The surface this binder covers on the putative TmrB-like protein from actinomycetes is a mix of exposed aromatic side chains and charged groups, spread over several helices and the loops between them. The binder is a 64-residue minibinder with three helices. Every structure and outcome here reflects a prediction of the interface, with no laboratory measurement behind it.

Target sequence: MCRSRELGMETDLLVWINGPFGAGKTSTTEQLVRTVDKIIVFDPEEVGFHLREWVPLPPSGDFQDLPCWRDIVGQSCAAFLRHHPDHLLVVPMTVVDDGYRREIFDIIRKDTDQILHFWLSVGEETLVRRISDQIIWPDDSTRDAEVRKWRFAQIDGAMACEERLGADTVVLPTGDASPRQLAERILAEVEGHETRARSAEAGTSAPSHRTAED

Starting binder: SELVEKLRREFDRNFGGSPSETLRKLRKMIYEAAENGASEEELEELWEVFEILKDYLFYEMQNQ

Predicted complex (target, then binder):
């Protein structure tokens, strides 16, 4: 039984998986890794961890506020797409500032611009419950409380971001969906995008249509 | 679970060092668990723990 999925011809396609902290971005990404044969996962948070060693952090401590972080992330995505056109590029990262996201995406689009932006939608009550239920250090409740408090503090920004999302974002309701089901929804959009791109390349005027959603 | 506790202990052992190296080691442990037959439910739990630990590293960076 084949357990990997081979995508069609390469289209310089980036999948950005956005959403609140605690929405399941990592689990969903790892399901894609298990499923897609040629995949690159790029984590912009790793860029931030390295930048703190080289440049001063902004007063907020948030490396997203650094213009160089946004520039490096966009340029890295563009480079991966240029040099690995046969791979799906997946970027799991929470970016709730619309200006920062557009700045990054505009950088990518200077080279190539096949971008699918997904938002993993989690209801506020569900997110609060998930964060409240997390226990990592059963013998050190202080560290658990600190990470929970930090994650709670991110909720309002994520809810506001979701309210502003437009037609350029595929919103994935997470509800009771497993990471595997979310990955399947993402791949369905990827396949639909590839079909539309092939039709446009051939000069066909046929209406675009999507593969059935799960 | 036993695998979750192993992952947490590895995080604690490496805390204070390089965040990137710490995360690399944790990813390796989860991939090895998959190779050794961990169920989809177990892997899902491990990746959720991984994400929380990564958020903690980000939190710590902001509060330096």
């Amino acid at each position: 039984m084949c357990r990997s999925r081979e995508l069609g011809m390469e289209t310089d396609l980036l999948v950005w998986i956005n959403g609140p902290f605690g929405a399941g971005k990592t689990s969903t990404t790892e399901q894609l890794v298990r499923t897609v044969d040629k995949i690159i996962v790029f984590d912009p948070e790793e860029v931030g961890f390295h930048l703190r060693e080289w440049v001063p952090l902004p007063p907020s401590g948030d490396f997203q506020d650094l213009p160089c972080w946004r520039d490096i992330v966009g340029q890295s995505c563009a480079a991966f797409l240029r040099h690995h056109p046969d791979h799906l590029l997946v970027v799991p990262m929470t970016v709730v500032d619309d200006g920062y996201r557009r700045e990054i995406f505009d950088i990518i689009r200077k080279d190539t611009d096949q971008i699918l932006h997904f938002w993993l939608s989690v209801g506020e009550e569900t997110l609060v419950r998930r964060i409240s239920d997390q226990i990592i250090w059963p013998d050190d409740s202080t560290r658990d409380a600190e990470v929970r408090k930090w994650r709670f503090a991110q909720i309002d920004g994520a809810m506001a971001c979701e309210e502003r999302l437009g037609a350029d974002t595929v919103v994935l309701p997470t509800g009771d969906a497993s990471p595997r089901q979310l990955a399947e929804r993402i791949l369905a959009e990827v396949e639909g995008h590839e079909t539309r791109a092939r039709s446009a390349e051939a000069g066909t005027s046929a209406p675009s249509h999507r593969t059935a959603e799960d | 679970s036993e695998l979750v506790e192993k992952l947490r202990r590895e995080f604690d052992r490496n805390f204070g060092g390089s965040p990137s190296e710490t995360l690399r080691k944790l990813r390796k442990m989860i991939y090895e668990a998959a190779e050794n037959g961990a169920s989809e439910e177990e892997l899902e739990e491990l990746w959720e723990v991984f994400e929380i630990l990564k958020d903690y590293l980000f939190y710590e960076m902001q509060n330096q």

The binder's third helix supplies most of the contacts, running from target T26 and E30 past E45 to F63 and W150. Its first helix meets the target loop carrying I136 and W137, and its second lies against target E46 and F49. Each mutant is made from, and compared with, the current lead, which at first is the starting binder. Mutations always refer to the binder.

For the binder carrying I52V, in the third helix, the predicted association is on par with the current lead. Valine is a carbon shorter but still reaches target Q134, I136 and V147, so the extra carbon seems dispensable. The lead stays.

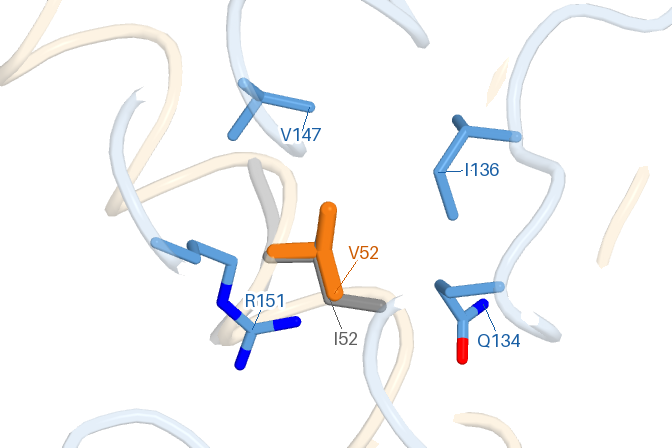
I52V beside target Q134, I136, V147 and R151, with the old side chain in gray, the new one in orange and target residues in blue. Throughout, dashed lines are the polar contacts of just the one model drawn; only those that persist from model to model count as bonds in the text.

The L43Y/W47K mutant is expected to bind far less tightly than the current lead. Binder W47 lies across target T26 and E30, whereas lysine gives up T26 and forms a salt bridge with E30. Position 43 goes from grazing target R34 to hydrogen bonding with E30, and binder Y31 loses its hold on that glutamate. The new polar contacts may be a poor exchange for a broad ring, though neither mutation is isolated.

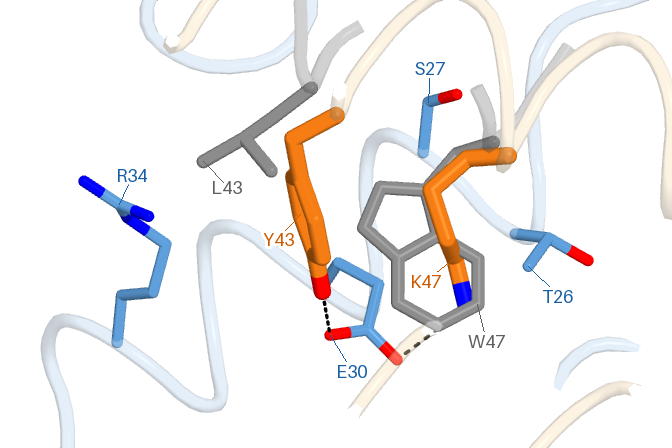
W47K and L43Y with target T26, S27, E30 and R34.

With Y56K, computed binding stays put. The third-helix tyrosine rests against target W137, R143 and V147. Lysine keeps W137 and V147 and pairs with E146, but brings its positive charge close to R143. These effects may cancel, and the lead is unchanged.

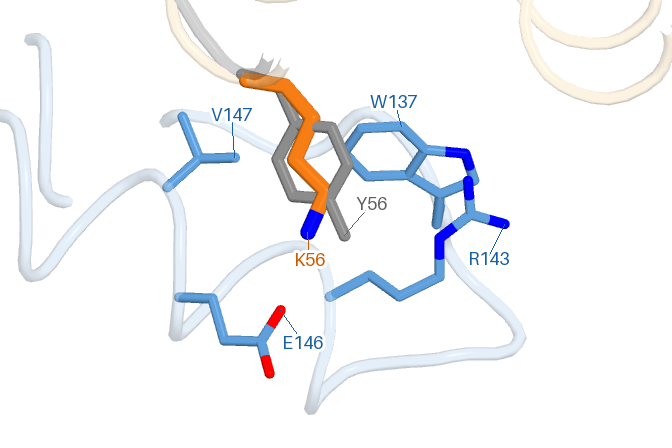
Y56K with target W137, R143, E146 and V147.

Once L53W is introduced in the third helix, the modeled interaction weakens. Leucine touches target W137, and tryptophan reaches I136 as well, but binder R8 loses its contact with I136, including a backbone hydrogen bond. The larger ring plausibly crowds the place where the first helix meets this loop.

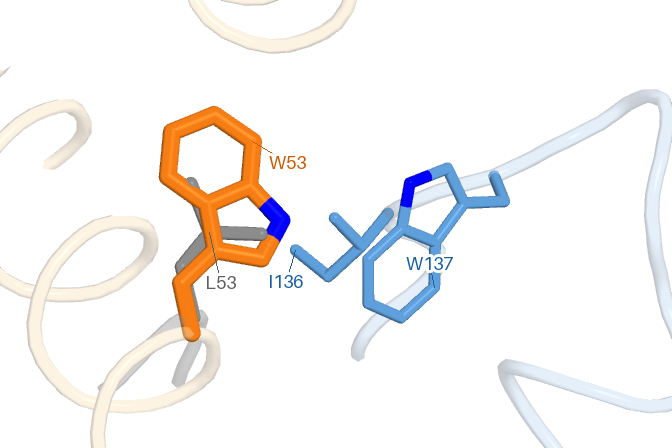
L53W with target I136 and W137.

The next mutant modeled is F11Y, in the first helix, and it appears to impair binding. Either ring lies against target W137, and the added hydroxyl finds no target partner. Binder R8 loses its hydrogen bond to the I136 backbone, and binder I52 leaves target V147. The site may prefer a wholly nonpolar ring.

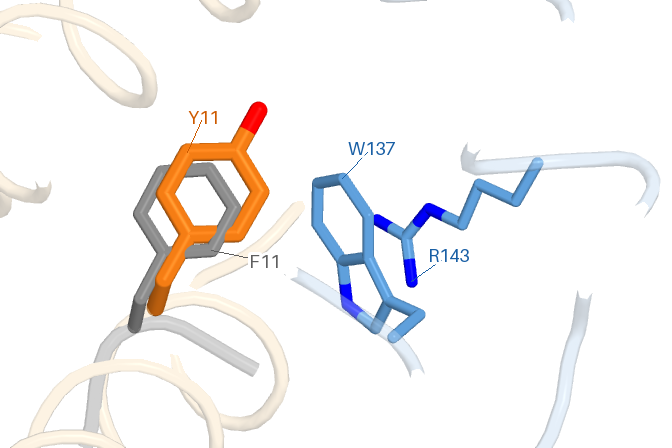
F11Y with target W137 and R143.

If F58L is tested, it is predicted to come out ahead of the current lead. Phenylalanine, late in the third helix, contacts target E45, D62, F63 and W150, and leucine trades D62 for F49. A smaller, branched side chain may fit better among these aromatic rings. Elsewhere, binder E40 gains a salt bridge to target R180, and binder Y56 a hydrogen bond to target E146. F58L becomes the current lead.

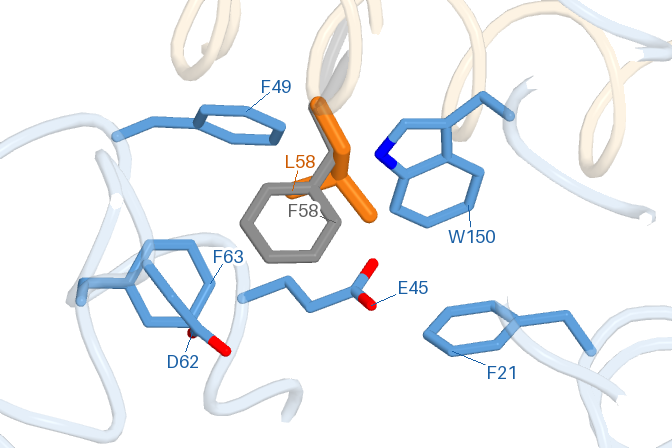
F58L with target F21, E45, F49, D62, F63 and W150.

For the binder carrying E44D, the computed association matches that of the current lead. The shorter acid, early in the third helix, keeps target P179 and adds a hydrogen bond to Q31 and a salt bridge to R34. The contacts do not explain why this brings no gain, and the mutation is left behind.

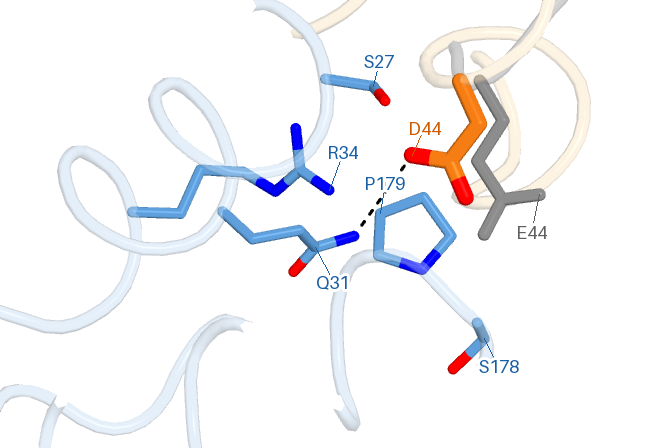
E44D with target S27, Q31, R34, S178 and P179.

The L23R/L53V mutant should, by prediction, bind less tightly than the current lead. In the second helix, arginine keeps the leucine's contact with target F49 and adds salt bridges to D43, E45 and E46, while binder R27 loses its own bridge to E46. Valine at 53 still touches target W137. The cost could come from confining a charge where leucine sat or from the smaller side chain at 53.

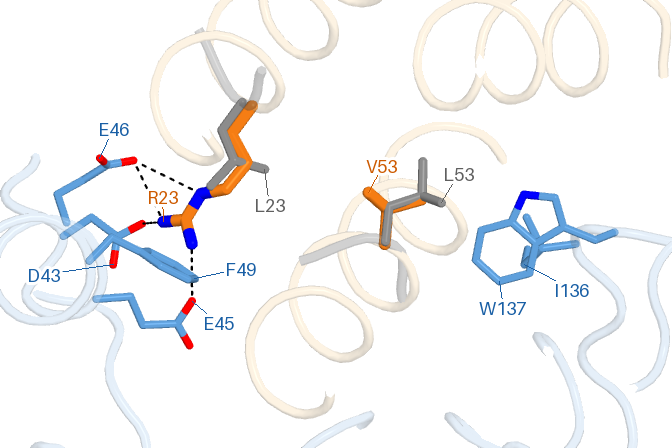
L23R and L53V with target D43, E45, E46, F49, I136 and W137.

With Y31W, in the second helix, predicted binding holds steady. Tyrosine both hydrogen bonds to target E30 and leans on it, while tryptophan keeps only the hydrogen bond. That seems sufficient here, and the lead retains tyrosine.

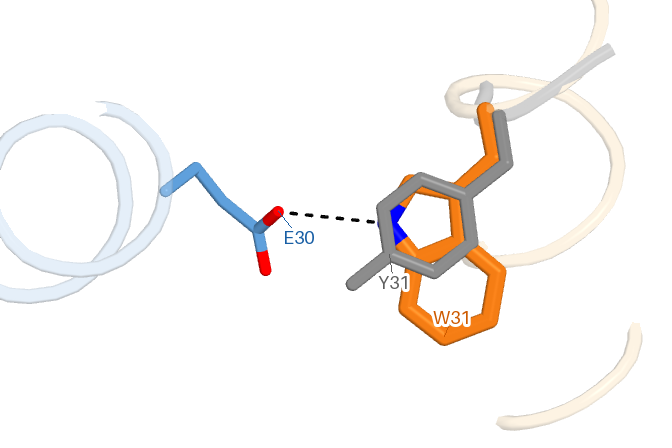
Y31W with target E30.

Once D55E/L58A is introduced, the computed interaction weakens. Glutamate preserves the aspartate's salt bridge to target R151 and its contact with W150, and also reaches F21. Alanine only brushes target E45 and F49, abandoning the F63 and W150 contacts that leucine makes. An underfilled aromatic site is the likelier cause, although the two mutations cannot be separated.

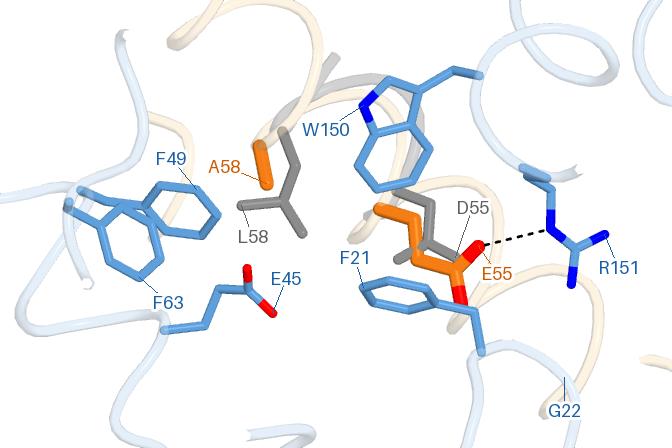
D55E and L58A with target F21, G22, E45, F49, F63, W150 and R151.

In the model, D12F/Y31H appears to impair binding. Binder D12, in the first helix, hydrogen bonds to target W137 and forms a salt bridge with R143, whereas phenylalanine merely rests on W137. Histidine at 31 keeps the hydrogen bond to target E30 but no longer leans on it. Since Y31W tolerates that same loss, suspicion falls on the missing aspartate, though histidine may contribute.

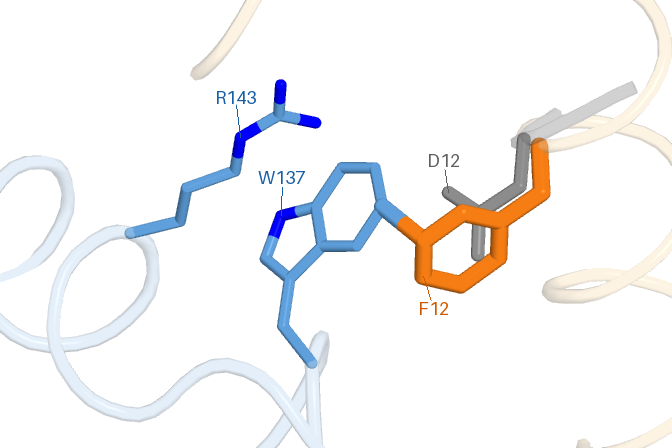
D12F with target W137 and R143.

If Y59K is tested, it is expected to come out level with the current lead. The third-helix tyrosine hydrogen bonds to target E146 and lies against W150. Lysine substitutes a salt bridge to E146, while its aliphatic stem touches V147 and W150. This looks like an even trade, and the lead stays.

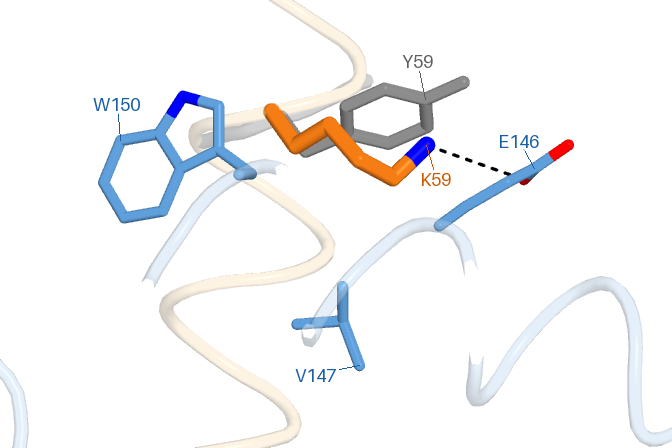
Y59K with target E146, V147 and W150.

For the binder carrying A34Q/E51D, the predicted association is favored over the current lead. Alanine in the second helix has no lasting target contact, while glutamine reaches target R34. In the third helix, aspartate keeps the hydrogen bond to target T26 with less side-chain contact, and binder W47 gains target S27. Either the longer reach or the shorter acid could be responsible. Both mutations join F58L in the current lead.

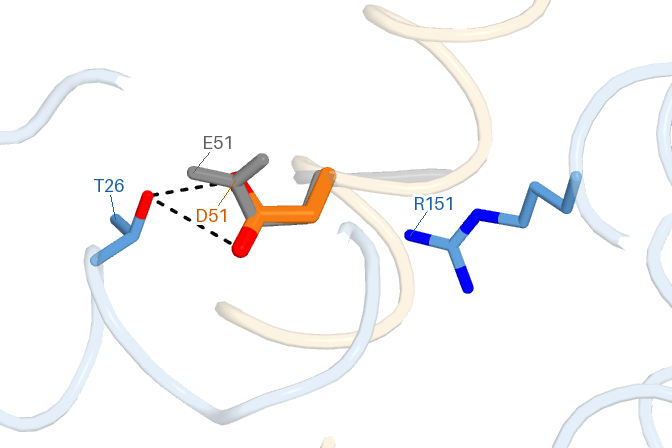
E51D with target T26 and R151.

The F50Y/Y56L mutant is predicted to bind as well as the current lead. Position 50, in the third helix, goes from skimming target T26 to resting on it. Leucine at 56 holds target W137 and V147 but drops R143 and the hydrogen bond to E146. As with Y56K, a ring seems optional at 56. Neither mutation is kept.

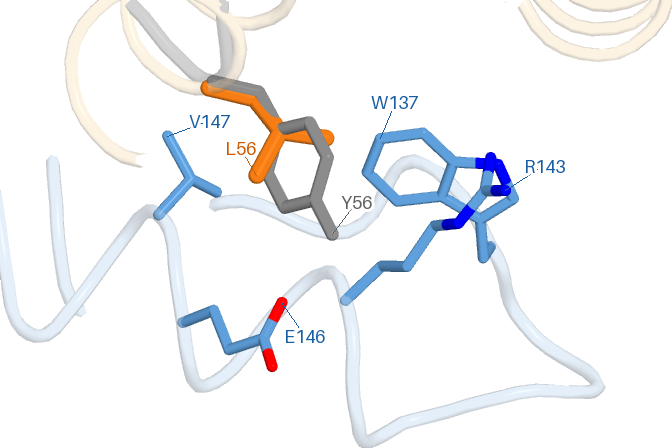
Y56L with target W137, R143, E146 and V147.

With I52V, now made on the updated lead, modeled binding again stays put. Isoleucine here also touches target R151, which valine gives up while keeping Q134, I136 and V147. The R151 contact apparently adds little, and the lead retains isoleucine.

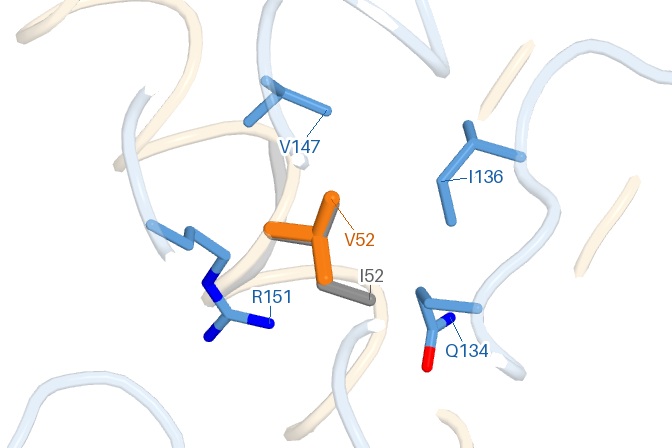
I52V with target Q134, I136, V147 and R151.

Once V49M/Y59N is introduced in the third helix, the predicted interaction is essentially unaltered. Methionine meets target I136 just as valine does. Asparagine stays against target W150 but loses E146, suggesting that position 59 can do without that partner. The lead does not change.

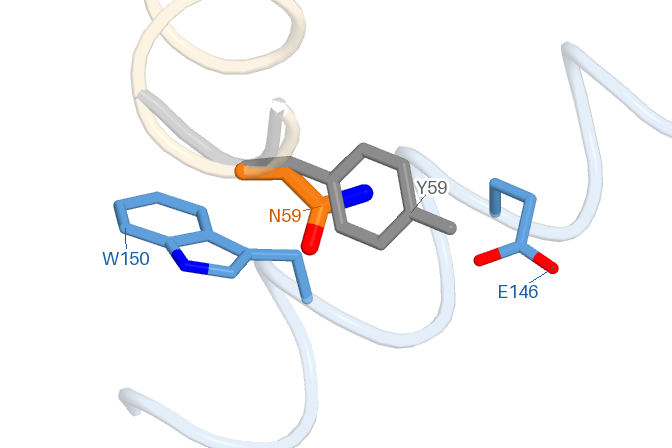
Y59N with target E146 and W150.

Modeling E40D, near the start of the third helix, appears to leave binding unaffected. Aspartate keeps the salt bridge to target R180 and adds one to R34, while binder E48 pairs with target R151. Ion pairs at an edge like this may earn little because water competes for them. The mutation is not carried forward.

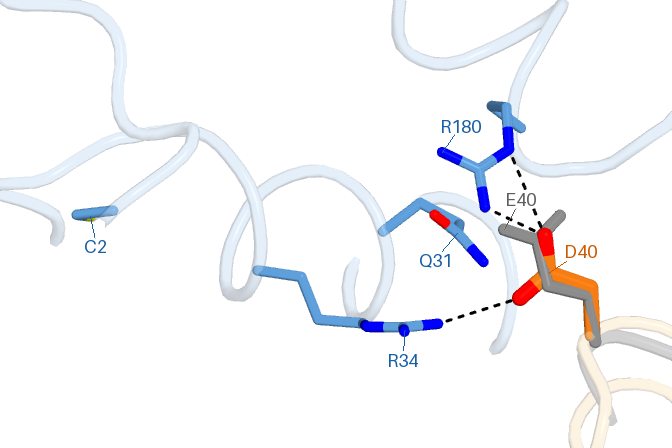
E40D with target C2, Q31, R34 and R180.

If F11I/D55V is tested, it is predicted to come out behind the current lead. Isoleucine loses the phenylalanine's contact with target W137, and neighboring binder D12 loses its hydrogen bond to the same residue. Valine at 55 touches target F21, V147 and W150 and removes a like-charge approach to E45, but forfeits the R151 salt bridge. Either position could account for the decline.

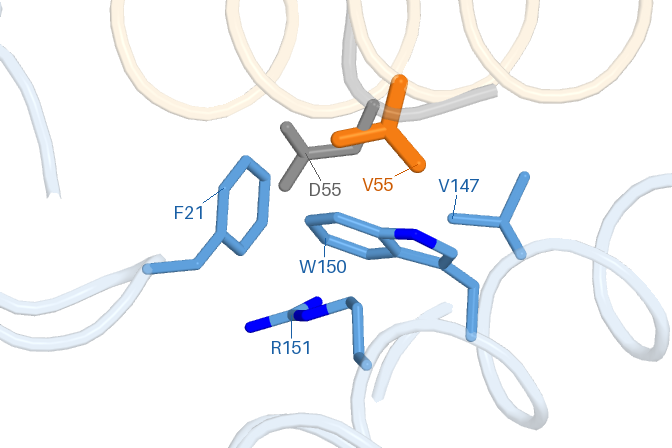
D55V with target F21, V147, W150 and R151.

The best design overall is F58L/A34Q/E51D. It is predicted to bind better than the starting binder, and its interface is modeled with confidence.

Final binder: SELVEKLRREFDRNFGGSPSETLRKLRKMIYEAQENGASEEELEELWEVFDILKDYLLYEMQNQ

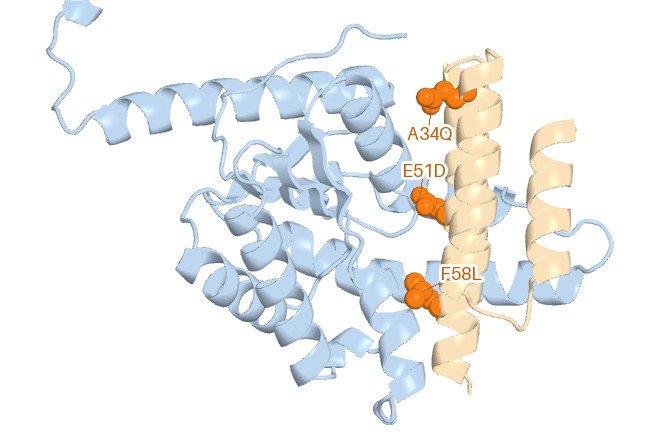
The whole final complex, with the target in pale blue, the binder in pale orange and the side chains that differ from the start as orange spheres.

The predictions favor a binder that covers this target's exposed aromatic residues with well-sized nonpolar side chains. At binder position 58, among target F49, F63 and W150, leucine is preferred to phenylalanine, and alanine is probably too small. Around target I136 and W137, they favor F11 and L53, with tyrosine at 11 and tryptophan at 53 to be avoided. Binder W47 over target T26 and E30, and binder L23 against target F49, are worth keeping, although both are changed only in double mutants.

Among polar positions, the predictions lean toward aspartate at binder 12, facing target W137 and R143, and at 55, facing target R151, again on paired evidence. Binder Q34 and D51, beside target R34 and T26, are favored together. Binder K54 at target D43 and E45, and binder M61 near target F49 and F63, belong to the interface but remain untested.

Binder positions 52, 56 and 59 allow more freedom: isoleucine or valine at 52, tyrosine, lysine or leucine at 56, and tyrosine, lysine or asparagine at 59. Extra salt bridges from 40 or 44 bring no predicted gain, and the mutants that put a positive charge in place of W47 or L23 are disfavored despite their new ion pairs.